# Shaping a minibinder against a Flavobacterium RNA methyltransferase

The target was an RNA methyltransferase from Flavobacterium, possibly just one domain of it, and the binder was a helical protein of 94 residues. Every structure and binding effect described here is a computational prediction, not a measurement.

Target sequence: MPFDENNAQRIRTFLQHKEADFFEKKMFGGLVFMVDEKLCCGTRIDKKVGENLLLCRIDDKTYAEALERDDILPMPNAERPMKNYIFITENGWKRNQDLEFWLQKCLDFNPQAKSSKKK

Starting design: GELREIFREFERFLREALREGLISSEEYRKKKEIVRAFVEMVEEFERRREEGEEDEEEEEEGEEELQVIKAFFMMHMQDFKIDVLEVMRRRLQQ

Structure prediction before any mutation:
Amino acid sequence: MPFDENNAQRIRTFLQHKEADFFEKKMFGGLVFMVDEKLCCGTRIDKKVGENLLLCRIDDKTYAEALERDDILPMPNAERPMKNYIFITENGWKRNQDLEFWLQKCLDFNPQAKSSKKK
Amino acid sequence: GELREIFREFERFLREALREGLISSEEYRKKKEIVRAFVEMVEEFERRREEGEEDEEEEEEGEEELQVIKAFFMMHMQDFKIDVLEVMRRRLQQ
Repeated sequence: MPFDENNAQRIRTFLQHKEADFFEKKMFGGLVFMVDEKLCCGTRIDKKVGENLLLCRIDDKTYAEALERDDILPMPNAERPMKNYIFITENGWKRNQDLEFWLQKCLDFNPQAKSSKKK
Repeated sequence: GELREIFREFERFLREALREGLISSEEYRKKKEIVRAFVEMVEEFERRREEGEEDEEEEEEGEEELQVIKAFFMMHMQDFKIDVLEVMRRRLQQ
């Protein structure tokens, strides 16, 4: 599987504990979590380096701070810099407290996030 | 446009991999289905933008989500290309 089910369960458990209104959506081998009908976070394996990645949709400040870290990857193959989206590499979220930090940042941003769907 | 060129380039890669025996006919068919699913997703997204587009904010918002979809598709295709090239490398080292 292009994503690890144990890691997906870690994300799912956090969102359930926060009582988020979410559903999951497979996306070309990855898994994304839609909260309040908006992309919130996700996970997939990067086969090139064999790492489990965490996709985070976060505010401008958190994004800028994340870019200074060495456990991140910018969104690949973007024609333009993609603000508010970043991958956290495996070392950046393997500890539960680190995962919860990132997921809380995603939930904090989610109300401000724009939706691609009307309604 | 750009998306169509991305599809054509990957389709050429698939055909060459099949011709060289680096992938099976079943693998070829499955990857073509994935490309089709991506095209349909992009087309539906573009159709909904056109029906609902009324200002720059809605257009910019849609552009960003489409870029996420493109990024996941490209990562999937890159993973597949890596697998195919590894098969070819092993054959050359025999």

The starting design lay against the target mainly through its third helix. There, binder V68, F72 and M75 rested on strand residues including target V32, L39, R44, Y85 and F87. Farther along, binder D79 and D83 formed salt bridges with target R44 and K47. The target's loop residue F28 was surrounded by I34, F38 and M41 from the binder's second helix and I69, F72, F73 and H76 from its third.

A script chose the mutations, all in the binder. Each variant was built on the best design so far, the incumbent, and compared with it.

## 1. I69→A

Predicted affinity increased with I69→A. Alanine touched target M27 and F28 just as isoleucine had, so the larger side chain may have been crowding them. Elsewhere, binder E61 gained a salt bridge with target R57, while binder F72 lost contact with target F28 and L55. This variant became the incumbent.

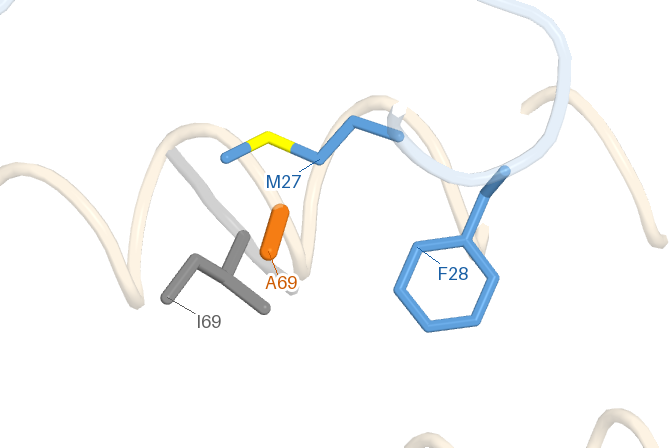
I69→A beside target M27 and F28, with the old side chain in gray, the new one in orange and target residues in blue. These views use one predicted model apiece and draw its polar contacts as dashes; the text goes by what most predictions agree on, which may be fewer bonds.

## 2. M75→N

The binder mutation M75→N was predicted to be strongly deleterious. Methionine had packed against target R44, D46, P76 and F87. Asparagine stayed against R44 and hydrogen-bonded to D46, but no longer reached P76 or F87. A polar bond was apparently a poor exchange for covering those nonpolar rings.

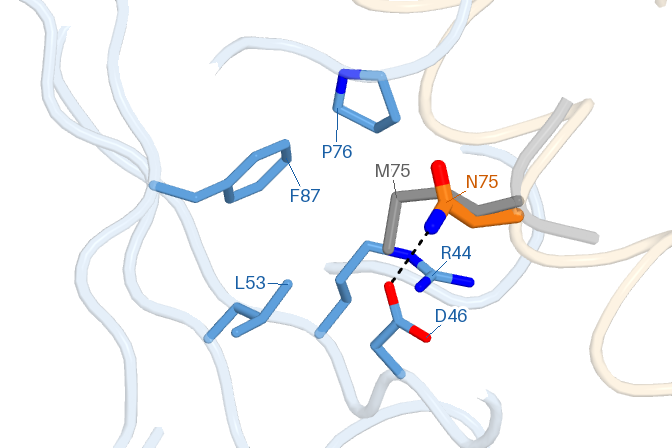
Binder M75→N among target R44, D46, P76 and F87.

## 3. M75→D

With M75→D, predicted affinity was lower. Aspartate formed salt bridges with target R44 and K48 and a hydrogen bond with target N77, yet it too gave up P76 and F87. The charge pairing may explain why it cost less than asparagine, but both results pointed to a need for a long, hydrophobic side chain. Methionine stayed.

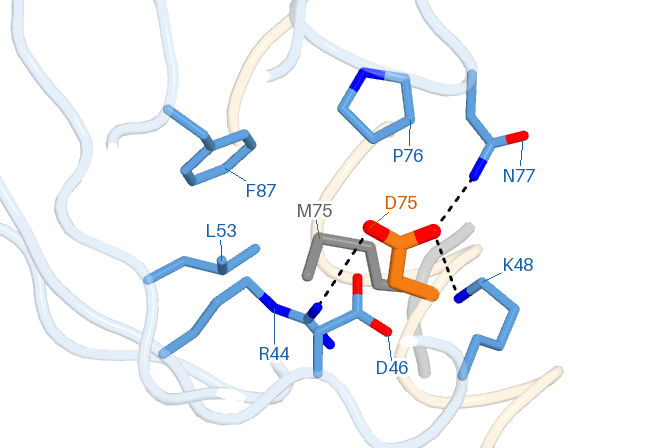
Binder M75→D with target R44, K48, P76, N77 and F87.

## 4. A71→V + D79→N

The pair A71→V + D79→N was superior by the score. Alanine 71 had touched only target P76, whereas valine also reached target M75 and F87. At binder position 79, asparagine gave up the salt bridge to target R44 but removed a negative charge beside target D46. It kept the hydrogen bond to the backbone of target K47 and added one to that of I45.

Fuller packing and relief from charge repulsion were both plausible causes, and neither mutation was tested alone. Both joined I69→A in the incumbent.

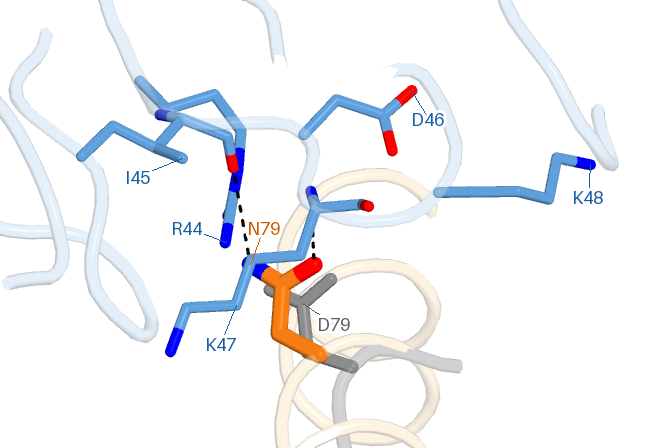
D79→N beside target R44, I45, D46 and K47.

## 5. F72→M

F72→M was predicted to be neutral. Phenylalanine had packed against target M27, G30, V32, R44, L55 and F87. Methionine kept M27 and R44, including a backbone hydrogen bond with the latter, and picked up F28. The contacts did not explain why losing the rest cost so little. The incumbent kept phenylalanine.

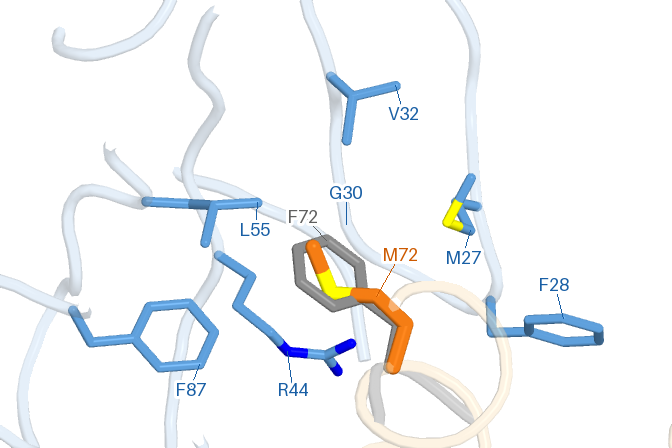
F72→M among target M27, F28, V32, R44, L55 and F87.

## 6. K70→N + M74→L

Predicted affinity decreased with K70→N + M74→L. Lysine had formed a salt bridge with target E79, while asparagine found no stable partner. Leucine only grazed target N77, against which methionine had packed. Either loss could have mattered, and the pair was discarded.

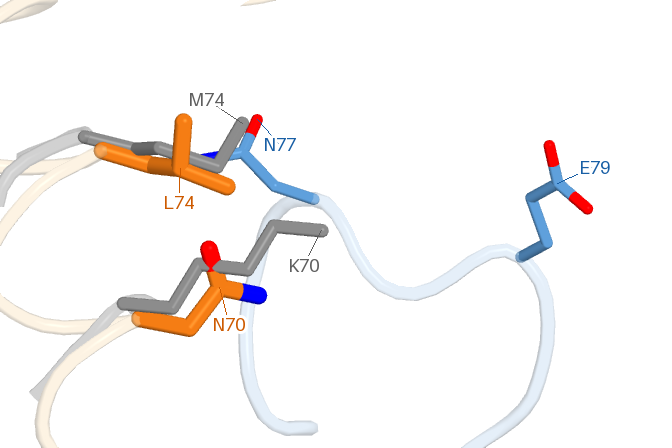
K70→N + M74→L near target N77 and E79.

## 7. N79→R

N79→R was far inferior by the score. The variant could not be placed on the target with confidence, so its contacts were unknown. Asparagine had hydrogen-bonded to the backbone of target I45 and K47. Arginine may have been too long for that spot, and its positive charge would have been unwelcome near target R44, K47 and K48.

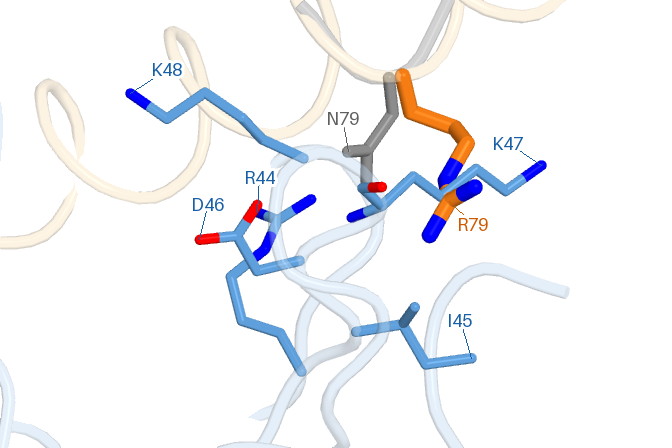
N79→R, laid onto the earlier design's pose, with target R44, I45, D46, K47 and K48.

## 8. E61→Q

E61→Q left predicted affinity about the same. Glutamate had touched target K38, bonded to the backbone of L39 and formed a salt bridge with R57. Glutamine held R57 through a hydrogen bond and otherwise turned to target K114, S115 and S116. One set of polar contacts seemed to substitute for another, and E61 was retained.

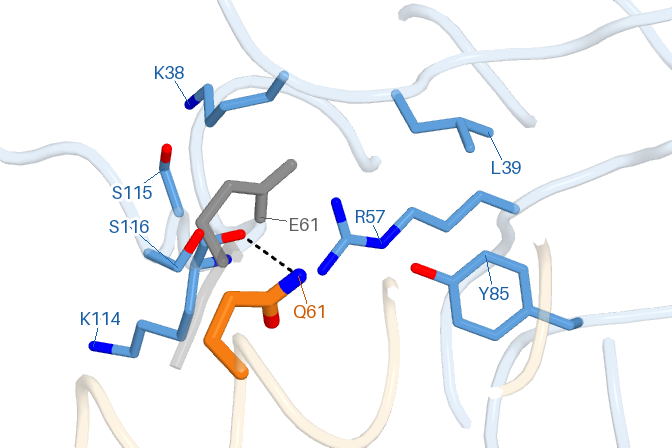
E61→Q with target K38, L39, R57, K114, S115 and S116.

## 9. I34→F + E65→D

Predicted affinity was much lower for I34→F + E65→D. Binder I34 had packed on target F28, and binder E65 had paired with target K25, but the variant yielded no reliable arrangement to compare. A bulky ring could have crowded F28, or the shorter acid could have fallen short of K25. Their effects could not be separated.

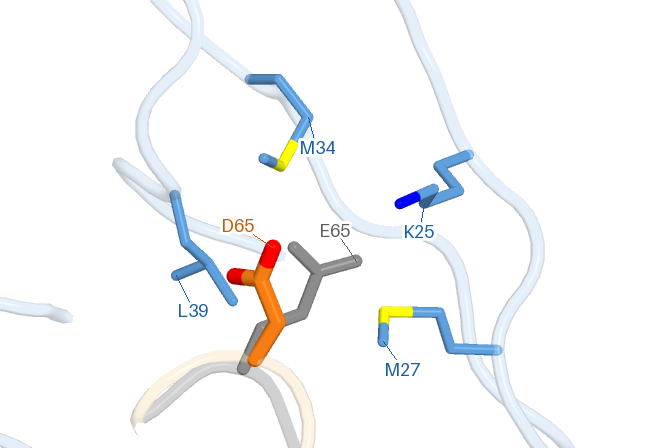
E65→D near target K25, M27, M34 and L39.

## 10. E57→D

The score was essentially indifferent to E57→D. Glutamate had only brushed target S115 and K118, and aspartate only brushed K114. Such glancing contact with the target's tail probably contributed little either way, and the incumbent stood.

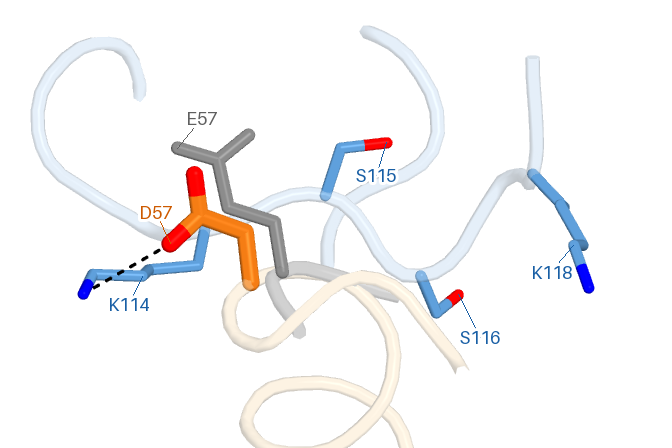
E57→D near target K114, S115, S116 and K118.

## 11. E65→I

E65→I was predicted to be beneficial. It exchanged the salt bridge with target K25 for packing against target M34. Surface salt bridges often yield little because water already satisfies both charges, so covering a methionine with a hydrophobic side chain may have been worth more. The mutation entered the incumbent.

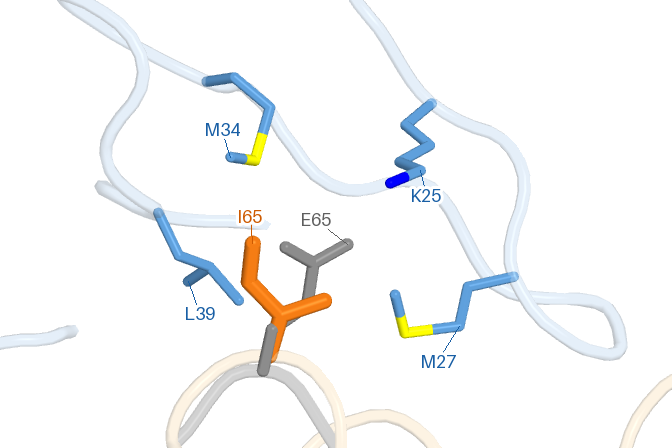
E65→I with target K25, M27, M34 and L39.

## 12. M74→R

M74→R was inferior by the score. In this incumbent, methionine had no lasting contact with the target, while arginine packed on target N77 and hydrogen-bonded to its backbone. Those added contacts did not account for the decline, and methionine was kept.

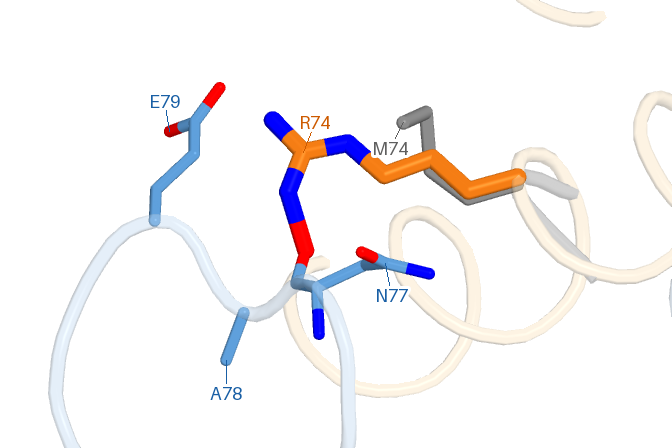
M74→R beside target N77, A78 and E79.

## 13. A69→F

Predicted affinity decreased sharply with A69→F. Alanine had touched both target M27 and F28, but phenylalanine touched only M27. Binder E61 also lost its hold on target K38 and L39, and binder E64 lost a hydrogen bond to target Y85. The ring probably pushed the helix out of place, consistent with the earlier preference for alanine over isoleucine.

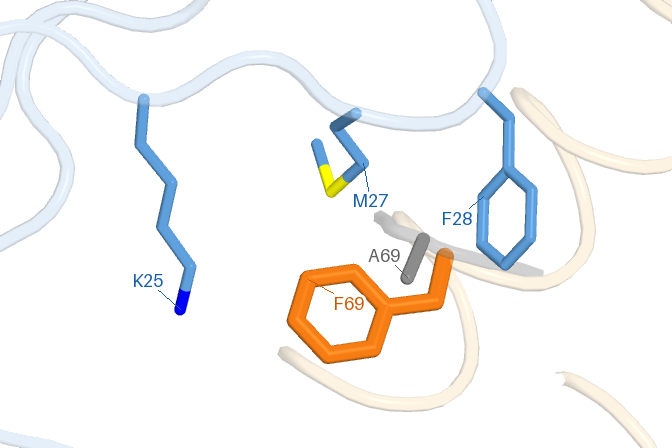
A69→F beside target K25, M27 and F28.

## 14. M74→R + D83→S

Together, M74→R + D83→S were predicted to be strongly deleterious. Arginine again contacted target N77 and this time added a salt bridge with target E79. Serine replaced aspartate's packing and salt bridge on target K47 with a hydrogen bond. The decline was larger than with M74→R alone, suggesting a further cost at K47.

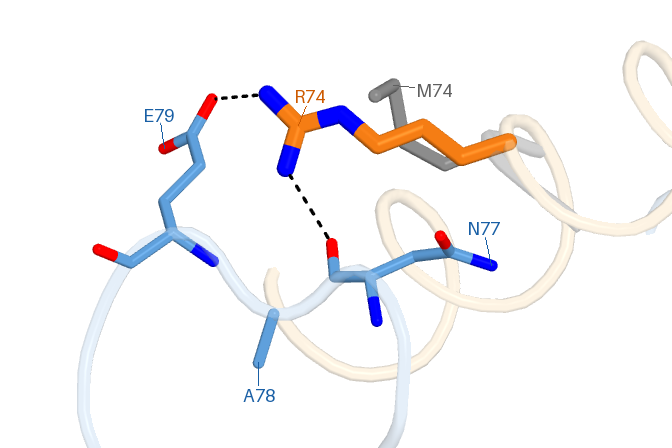
M74→R with target N77, A78 and E79.

## 15. D83→S

On its own, D83→S lowered predicted affinity. Serine again hydrogen-bonded to target K47, but lacked aspartate's packing and complementary charge. This supported a real role for that salt bridge in the model, and suggested that both mutations had contributed to the previous result. Aspartate stayed.

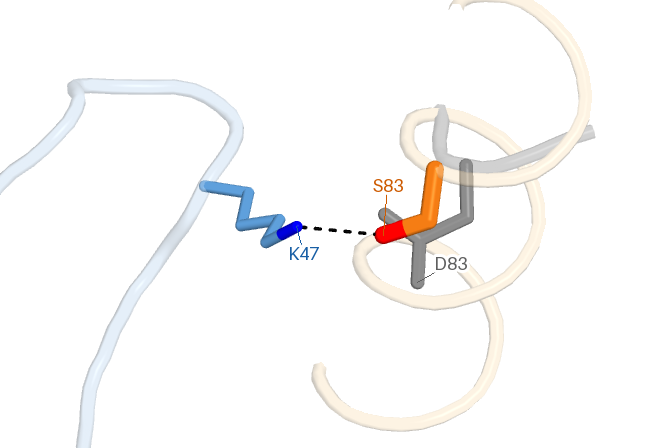
D83→S facing target K47.

## 16. I34→K

I34→K proved far inferior by the score. Lysine still touched target F28, as isoleucine had, but binder M41 and A69 both lost contact with that ring. A charged, flexible side chain likely disturbed the hydrophobic cradle that the two binder helices formed around it.

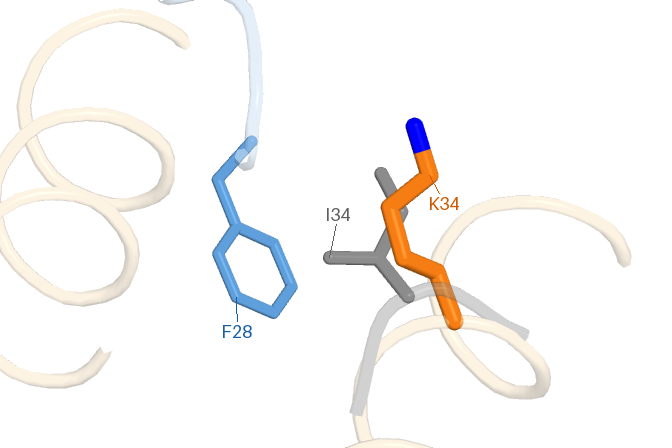
I34→K beside target F28.

## 17. E50→A

Predicted affinity hardly moved with E50→A. Neither side chain at this second-helix position made a persistent contact with the target, which fitted the neutral result. The mutation was not carried forward.

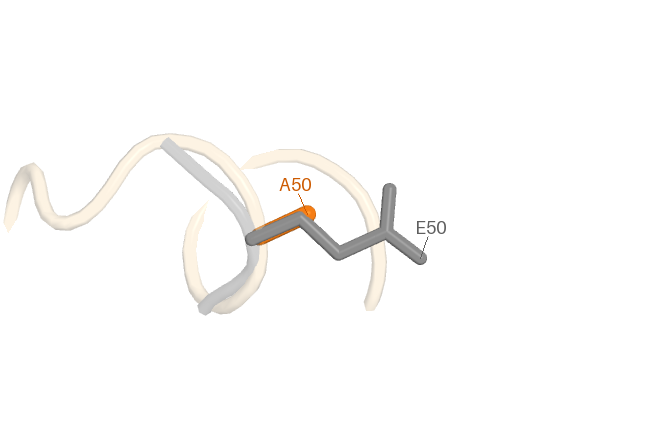
E50→A, with no target residue close enough to be drawn.

## 18. R4→E + H76→Y

The combination R4→E + H76→Y was predicted to be neutral. Binder position 4 had no steady target contact with either charge. At binder position 76, tyrosine packed on target F28 as histidine had, so one ring apparently stood in for the other. The incumbent was unchanged.

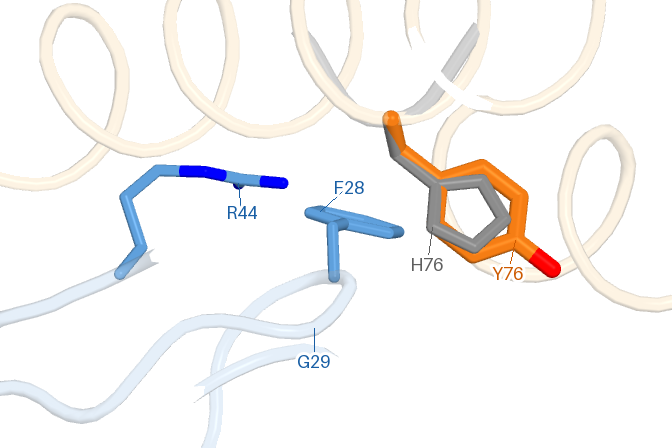
H76→Y near target F28, G29 and R44.

## 19. E60→R + V68→L

Predicted affinity fell steeply with E60→R + V68→L, and no dependable binding geometry emerged. Binder E60 had made no stable target contact, while V68 had packed on target L39 and Y85. Leucine may have overfilled that space, but the charge reversal at position 60 could also have been responsible.

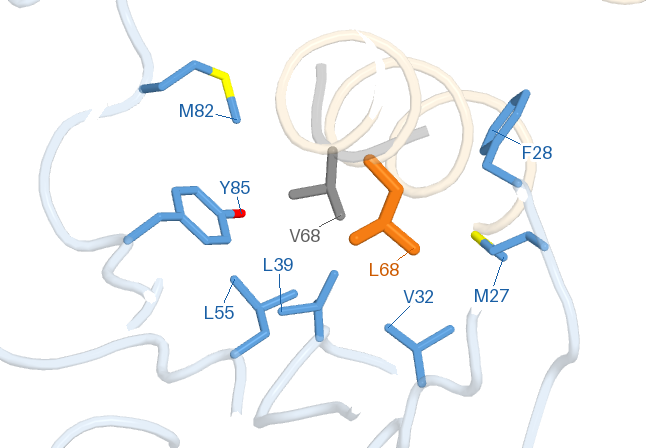
V68→L among target M27, V32, L39, L55, M82 and Y85.

## The final design

The best design was variant 11, carrying E65→I + I69→A + A71→V + D79→N. It was far superior to the start by the score, and its interface was predicted with confidence.

Final design: GELREIFREFERFLREALREGLISSEEYRKKKEIVRAFVEMVEEFERRREEGEEDEEEEEEGEEILQVAKVFFMMHMQNFKIDVLEVMRRRLQQ

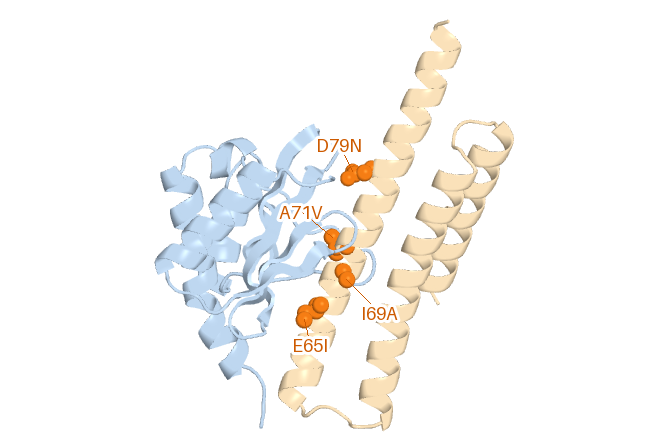
The final complex, with the target in pale blue, the binder in pale orange and side chains that differ from the start as orange spheres.

## What this target wants

The predictions favored a hydrophobic face on the binder's third helix, with each side chain sized to its site. Binder I65 covered target M34, V68 met L39 and Y85, and V71 rested on target M75 and P76. Binder F72 lay across the strands, although methionine scored about as well there. Position 69 favored a small residue, and position 75 favored methionine over short polar ones. Around target F28, the models kept a cradle of binder I34, F38, M41, A69, F73 and H76.

Polar contacts were favored at the end of this face: an acid at binder position 83 for target K47, and a compact, neutral asparagine at 79 for the backbone of target I45 and K47. The latter, like V71, was supported only as part of a pair. Binder positions 50, 57 and 61 tolerated the mutations tried.

The predictions argued against bulk at binder position 69, lysine at 34, and arginine at 74 or 79. They also warned against chasing new polar bonds for their own sake, since at positions 74 and 75 those came with lower predicted affinity.